User: My target is the probable glycine cleavage system H protein: MGGQVIEVEVAGVRFLLRKDLRYTESDEWARLEDGVATVGITDFAQKELKDIVGVELPEKGRKVKKGEAVATVESIKATADIYAPLSGEIVDVNEKLLDQPELINDDPYGEGWIFKIKVEDPGEFESLLTPEQYVESVRKRKE

The starting design is this 65-residue minibinder: QHNPYDPLTDEELREYILLKIKEGQEALAGVTGDSVDDVKRRRRLRAFIRAFQKALVEVRARLAQ

This is the structural model for those sequences.
């Protein structure tokens, strides 16, 4: 778990954020440690999607560019593409999600992680949204 | 202004759910073996179908009001 948690409410949706993460406008989070970014979807996203019933994971070794669709989550409500927040190489995927996709609902910032990228350009991480910027991004979409 | 999470009316959501049930049932029918992987896959597909069947009941109830 690590890092301080913030609870926010936007347009009637209450969701958590973690201060140690960076975010995207398409609702991914990233945690960078030793050149490897762990990626998942935010608490806001999983609440909007409702029950997650399946995932499509990328292949390990795949080279990806920031903004490229690399995974899919499927819920009772919608199918959503998951975009790479950073350019690099997929070095790990969370195979537990094949049998327990609900981990994304239950623990989006922990056991609900989806894939890991060995980061090509650390400077891209600094360009991702801070928690405060992410809240503003959600607010703009809901207004 | 595009909202990928909730773009559907209840009528459209019903059609989406029906499609997912059909896809799940077709995938389930395609698992014909009895390996450990086949058993796990069938269990996963049944859970998938069940989740959408519950969602279907809920959306139909809303449409009937």
């Amino acid at each position: 778990m690590g890092g301080q948690v913030i609870e926010v409410e936007v347009a009637g949706v209450r969701f958590l954020l973690r201060k140690d993460l960076r975010y995207t406008e398409s609702d991914e989070w990233a945690r960078l440690e030793d050149g490897v970014a762990t990626v998942g979807i935010t608490d806001f996203a999983q609440k909007e999607l409702k029950d997650i019933v399946g995932v499509e994971l990328p292949e390990k070794g795949r080279k990806v560019k920031k903004g490229e669709a690399v995974a899919t989550v499927e819920s009772i409500k919608a199918t959503a593409d998951i975009y790479a927040p950073l350019s690099g190489e997929i070095v790990d995927v969370n195979e537990k999600l094949l049998d327990q996709p609900e981990l994304i609902n239950d623990d989006p910032y922990g056991e609900g992680w989806i894939f890991k990228i060995k980061v090509e350009d650390p400077g891209e991480f600094e360009s991702l949204l801070t928690p405060e910027q992410y809240v503003e991004s959600v607010r703009k979409r809901k207004e | 202004q595009h909202n990928p999470y909730d773009p559907l009316t209840d009528e459209e959501l019903r059609e989406y759910i029906l499609l997912k049930i059909k896809e799940g049932q077709e995938a389930l029918a395609g698992v014909t073996g009895d390996s450990v992987d086949d058993v796990k896959r069938r269990r996963r597909l049944r859970a998938f179908i069940r989740a959408f069947q519950k969602a279907l009941v809920e959306v139909r109830a809303r449409l009937a009001q």

How does it sit?

Expert: All structures and binding outcomes here are computed, not measured. The binder lays a loop and two helices against the target. In the loop, Tyr5 reaches target Asp27 and the helical residues Ala45, Glu48 and Leu49, while Asp6 pairs with target Lys77. From helix 1, Tyr16 lies against target Lys77 and Ala78, and Lys20 pairs with target Glu74. Helix 2 covers target Val53, Ile76 and Leu98. Each round is compared with the parent, the best design so far.

User: Binder Arg44, in helix 2, rests on target Leu98. How does Arg44→Ala stack up against the parent?

Expert: Behind it in predicted binding, with no reliable pose. Lost contact with Leu98 may contribute.

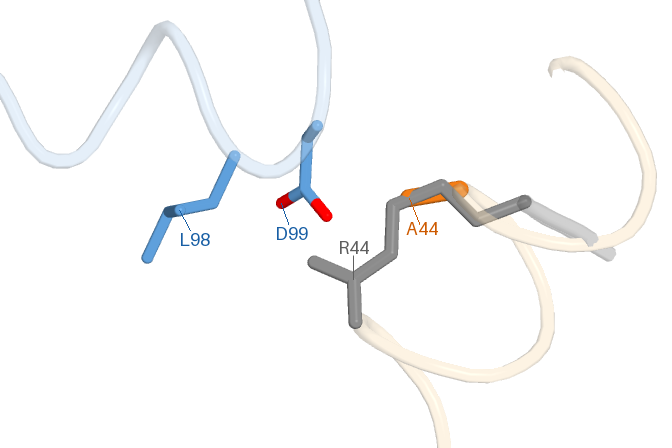
Arg44→Ala near target Leu98 and Asp99, with the old side chain gray, the new one orange and target residues blue. These views use one predicted model apiece and draw its polar contacts as dashes; some don't hold up in repeat predictions, and the text doesn't count them.

User: Imagine Arg44→Ser at that same Leu98 contact. How would affinity compare?

Expert: Predicted affinity is comparable, so the parent stays. Serine only grazes Leu98, but binder Arg43 gains a salt bridge to target Asp99, and Tyr5 reaches target Phe44. These may compensate, though why alanine fares differently is unclear.

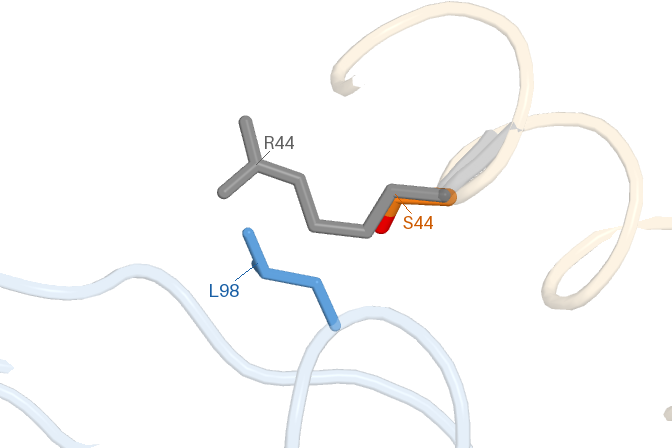
Arg44→Ser beside target Leu98.

User: Binder Tyr5 hydrogen-bonds to target Asp27, packs against it and Ala45, Glu48 and Leu49, and makes a backbone hydrogen bond with Lys77. Would Tyr5→Asp make binding worse or better?

Expert: Far worse, by prediction, and no dependable pose emerges. Aspartate probably fails to fill the site while bringing negative charge near target Asp27 and Glu48.

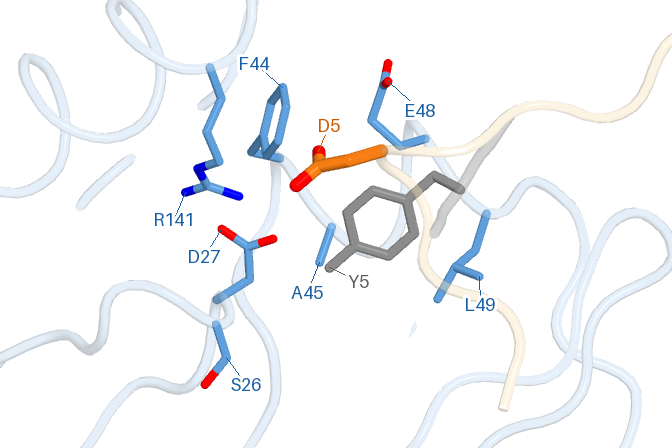
Tyr5→Asp overlaid on the parent's pose, near target Asp27, Glu48 and Leu49.

User: How does Tyr5→Gln stack up in that site?

Expert: It is predicted to fall behind, with its placement uncertain. Glutamine is neutral and can hydrogen-bond, so the ring itself seems to matter.

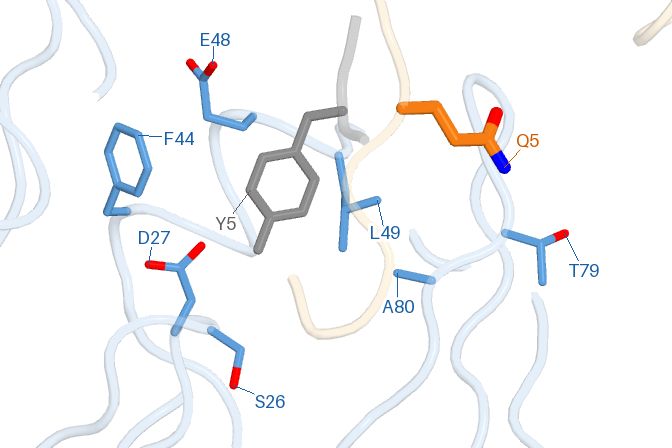
Tyr5→Gln overlaid on the parent's pose, near target Asp27, Phe44 and Leu49.

User: Binder Tyr16 lies on target Lys77 and Ala78, hydrogen-bonding to the latter's backbone. What affinity would Tyr16→Glu have?

Expert: Lower than the parent's, as modelled, without a trustworthy pose. Glutamate likely suits neither the backbone carbonyls here nor nearby target Glu74.

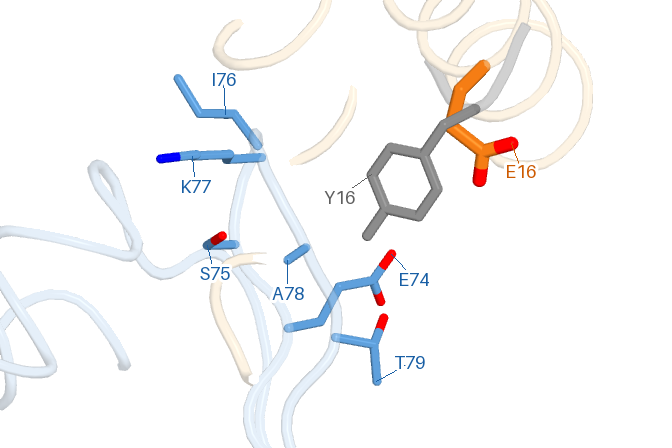
Tyr16→Glu beside target residues Glu74 through Thr79.

User: Back at binder Tyr5, between target Asp27 and Leu49, would Tyr5→Glu help or hurt?

Expert: It is predicted to hurt badly, and the pose is unresolved. Extra length over aspartate apparently cannot rescue an acid among acids.

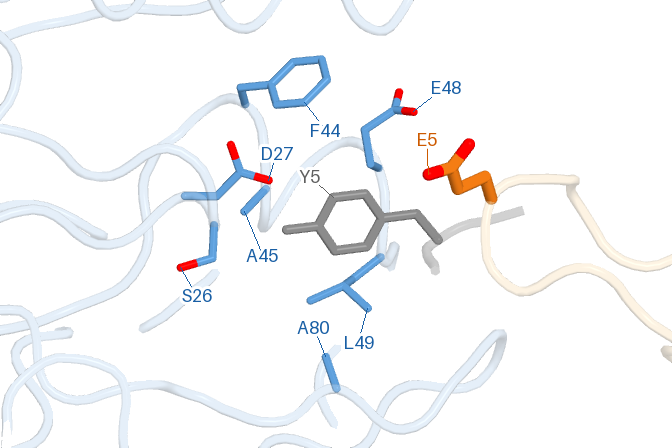
Tyr5→Glu overlaid on the parent's pose, near target Asp27, Glu48 and Leu49.

User: His2, in the binder's loop, has no steady target contact. How does His2→Arg compare?

Expert: It comes out ahead in predicted binding and becomes the parent. Arginine makes no steady contact either, but binder Lys20 gains a hydrogen bond to target Thr79, and Arg43 a salt bridge to target Asp99. Positive charge may suit this acidic target, but no direct contact explains the gain.

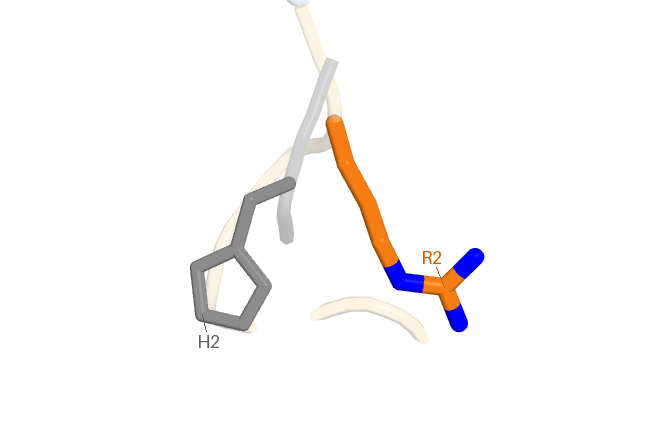
His2→Arg, with no target residue close enough to draw.

User: Binder Phe52, in helix 2, covers target Val53, Ser75 and Ile76. Imagine Phe52→Tyr: what happens to affinity?

Expert: Predicted affinity is much lower, and no pose is convincing. The added hydroxyl may be hard to accommodate with this parent's surrounding side chains.

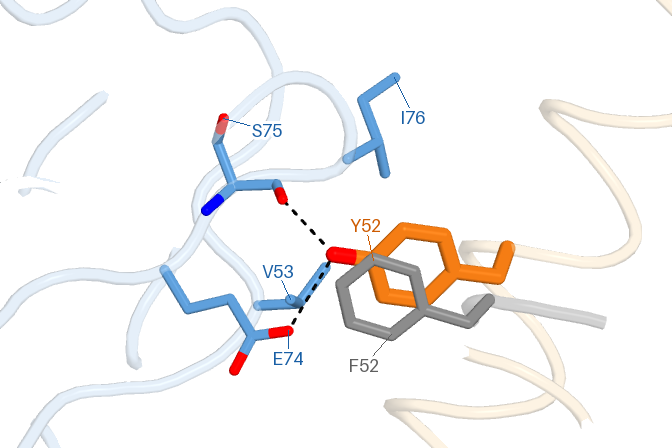
Phe52→Tyr near target Val53, Glu74, Ser75 and Ile76.

User: Would Phe52→Leu be worse or better on that patch?

Expert: Worse, the prediction says. Leucine keeps only target Val53 and the binder shifts, gaining contacts around target Leu98, Asp99 and Pro101 while Tyr5 loses its hydrogen bond to target Asp27. A ring seems necessary to reach across to Ile76.

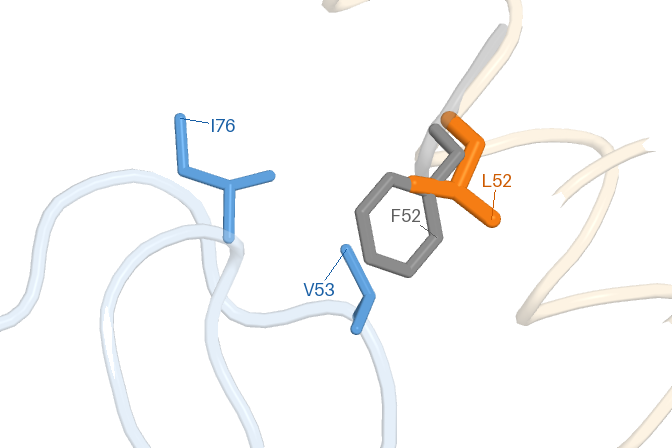
Phe52→Leu near target Val53 and Ile76.

User: In this parent, Tyr5 hydrogen-bonds to target Asp27 and packs on Ala45, Glu48 and Leu49. How does Tyr5→Asp stack up now?

Expert: Far behind in predicted binding, with no reliable pose. Binder Arg2 apparently cannot offset the lost ring and added acid.

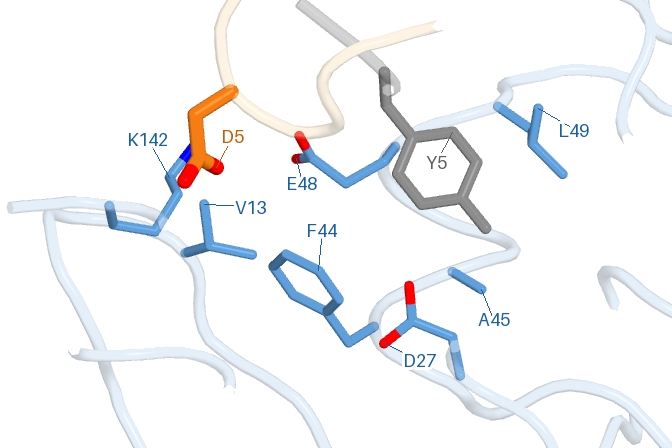
Tyr5→Asp overlaid on the parent's pose, near target Asp27, Ala45 and Leu49.

User: Binder Tyr16 now packs along target Ile76 to Ala78, hydrogen-bonding to Thr79 and the surrounding backbone. How would affinity change with Tyr16→Thr?

Expert: It is expected to drop. Threonine holds no steady contact, probably being too short. Binder Lys20 also loses its bond to target Thr79, and Arg44 its salt bridge to target Asp99.

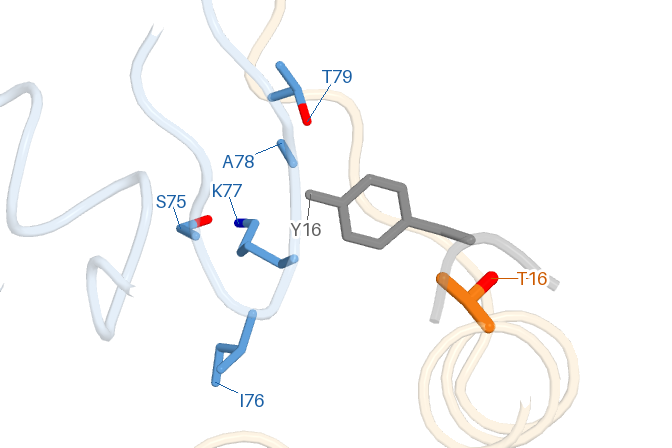
Tyr16→Thr beside target residues Ser75 through Thr79.

User: Taking those same two tyrosine sites, would Tyr5→Ile with Tyr16→Phe be worse or better?

Expert: Worse, as computed. Ile5 merely brushes target Glu48, while Phe16 keeps the packing on target Ile76 to Ala78 but loses the hydrogen bonds. Either could be responsible, since they change together.

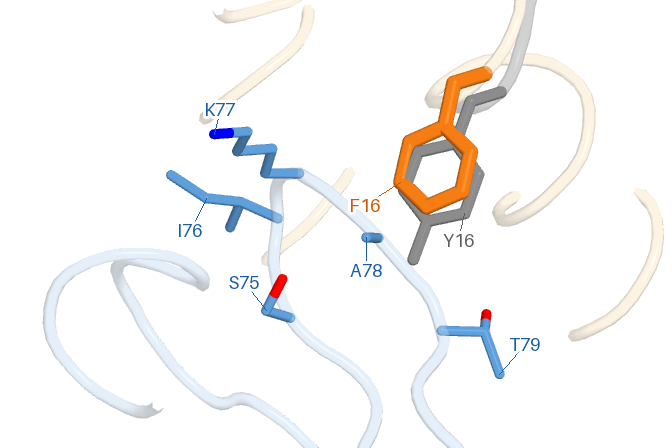
Tyr16→Phe beside target residues Ser75 through Thr79.

User: Binder Phe48, in helix 2, rests on target Val53 and Glu74. How does Phe48→Arg stack up?

Expert: Ahead in predicted binding, so it carries forward. Arginine still packs on Val53 and adds a salt bridge to Glu74, plausibly a better match for a greasy spot beside an acid. Binder Asp6 gains a backbone hydrogen bond with target Lys77, though Tyr16 loses its bonds to target Ser75 and Thr79.

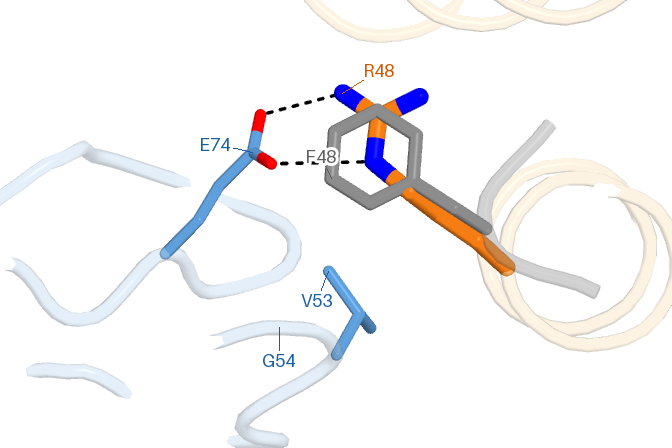
Phe48→Arg near target Val53, Gly54 and Glu74.

User: That leaves binder Tyr16 packing on target Ile76, Lys77 and Ala78. Imagine Tyr16→Arg: how would affinity compare?

Expert: Predicted affinity is higher, making this the new parent. Arginine keeps that packing and hydrogen-bonds to the target backbone from Ser75 through Ala78 and to Thr79. It also forms a salt bridge with target Glu74, while binder Leu13 and Ile17 settle onto target Ile76. A long side chain tipped with hydrogen-bond donors seems to supply what glutamate, threonine and phenylalanine cannot.

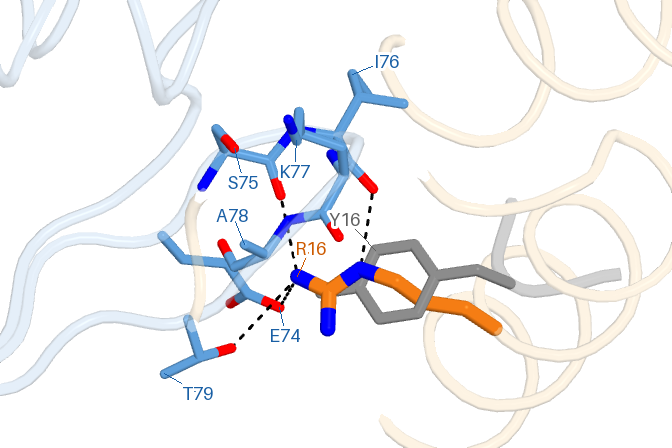
Tyr16→Arg beside target residues Glu74 through Thr79.

User: Binder Arg43 pairs with target Asp99, and Phe52 now covers target Val53, Glu74 and Ile76. Would Arg43→Lys with Phe52→Tyr be worse or better?

Expert: Better, by prediction, and both carry forward. Lys43 has no steady contact. Tyr52 keeps target Val53 and Ile76 and hydrogen-bonds to Glu74 and the Ser75 backbone, while binder Arg16 gives up its salt bridge to Glu74. Tyrosine fared badly here earlier, so the arginines now at binder positions 16 and 48 may have changed its surroundings. The credit cannot be separated from Lys43, though.

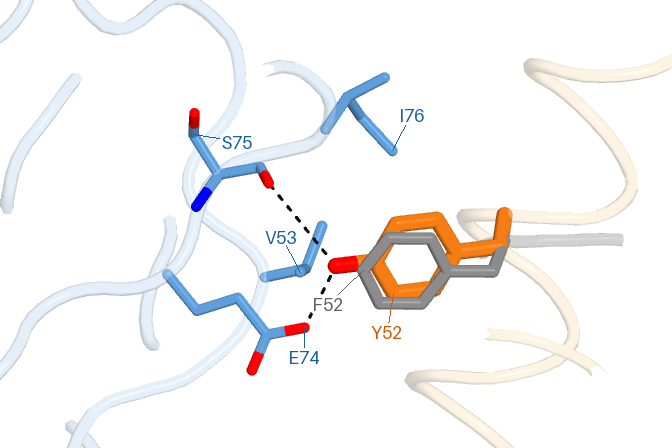
Phe52→Tyr near target Val53, Glu74, Ser75 and Ile76.

User: Binder Tyr5 now touches target Phe44 along with its starting partners, and Pro7 grazes target Lys77. How does Tyr5→Asp with Pro7→Ala compare?

Expert: Far behind in predicted binding. Asp5 only skims Lys77, Ala7 has no steady contact, and binder Arg16 loses hydrogen bonds to target Ala78 and Thr79. Earlier rounds make aspartate the likelier cause.

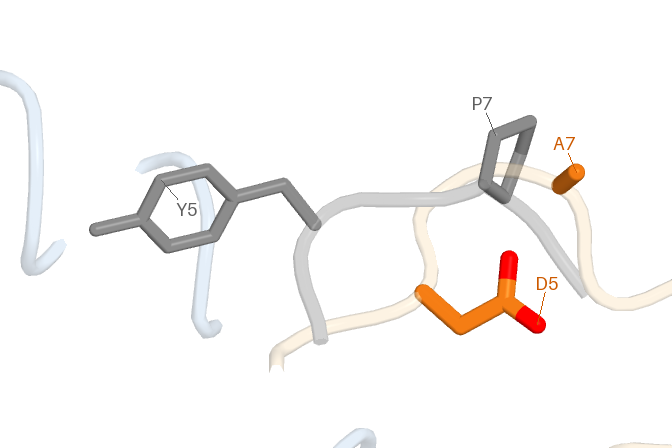
Tyr5→Asp and Pro7→Ala, with no target residue close enough to draw.

User: Imagine Tyr5→Asp alone at that site, keeping Pro7. What of affinity?

Expert: It is predicted to be much lower. Asp5 makes no steady contact, the binder shifts, and its Pro4 leaves target Ala80. Replacing the tyrosine is enough for a large loss, probably because it anchors the loop.

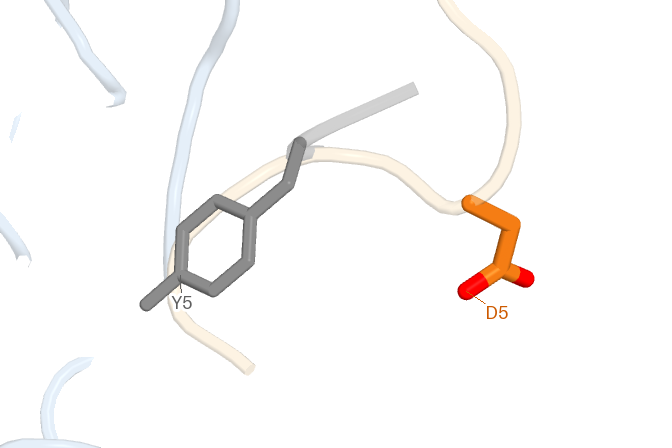
Tyr5→Asp, with no target residue close enough to draw.

User: Which design is best overall?

Expert: The one carrying His2→Arg, Tyr16→Arg, Arg43→Lys, Phe48→Arg and Phe52→Tyr, which has a confidently modelled interface and far better predicted binding than the start: QRNPYDPLTDEELRERILLKIKEGQEALAGVTGDSVDDVKRRKRLRARIRAYQKALVEVRARLAQ

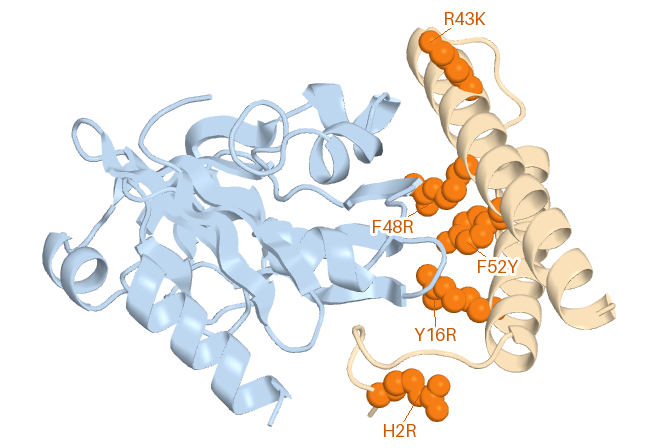
The final complex, with the target pale blue, the binder pale orange and the changed side chains as orange spheres.

User: What does this target want from a binder?

Expert: The predictions favor tyrosine at binder position 5, with its ring against target Phe44, Ala45, Glu48 and Leu49 and a hydrogen bond to Asp27. Position 16 does best with a long hydrogen-bond donor, arginine, along target Ser75 to Thr79. Position 48 favors arginine too, spanning target Val53 and Glu74. Position 52 wants an aromatic ring across target Val53 and Ile76, with tyrosine succeeding only alongside Arg16, Lys43 and Arg48. Binder Leu13, Ile17 and Ala55 complete the nonpolar cover on Ile76.

The predictions disfavor acids at binder positions 5 and 16, smaller side chains at 5, 16 and 52, and alanine at 44, although serine is tolerated there.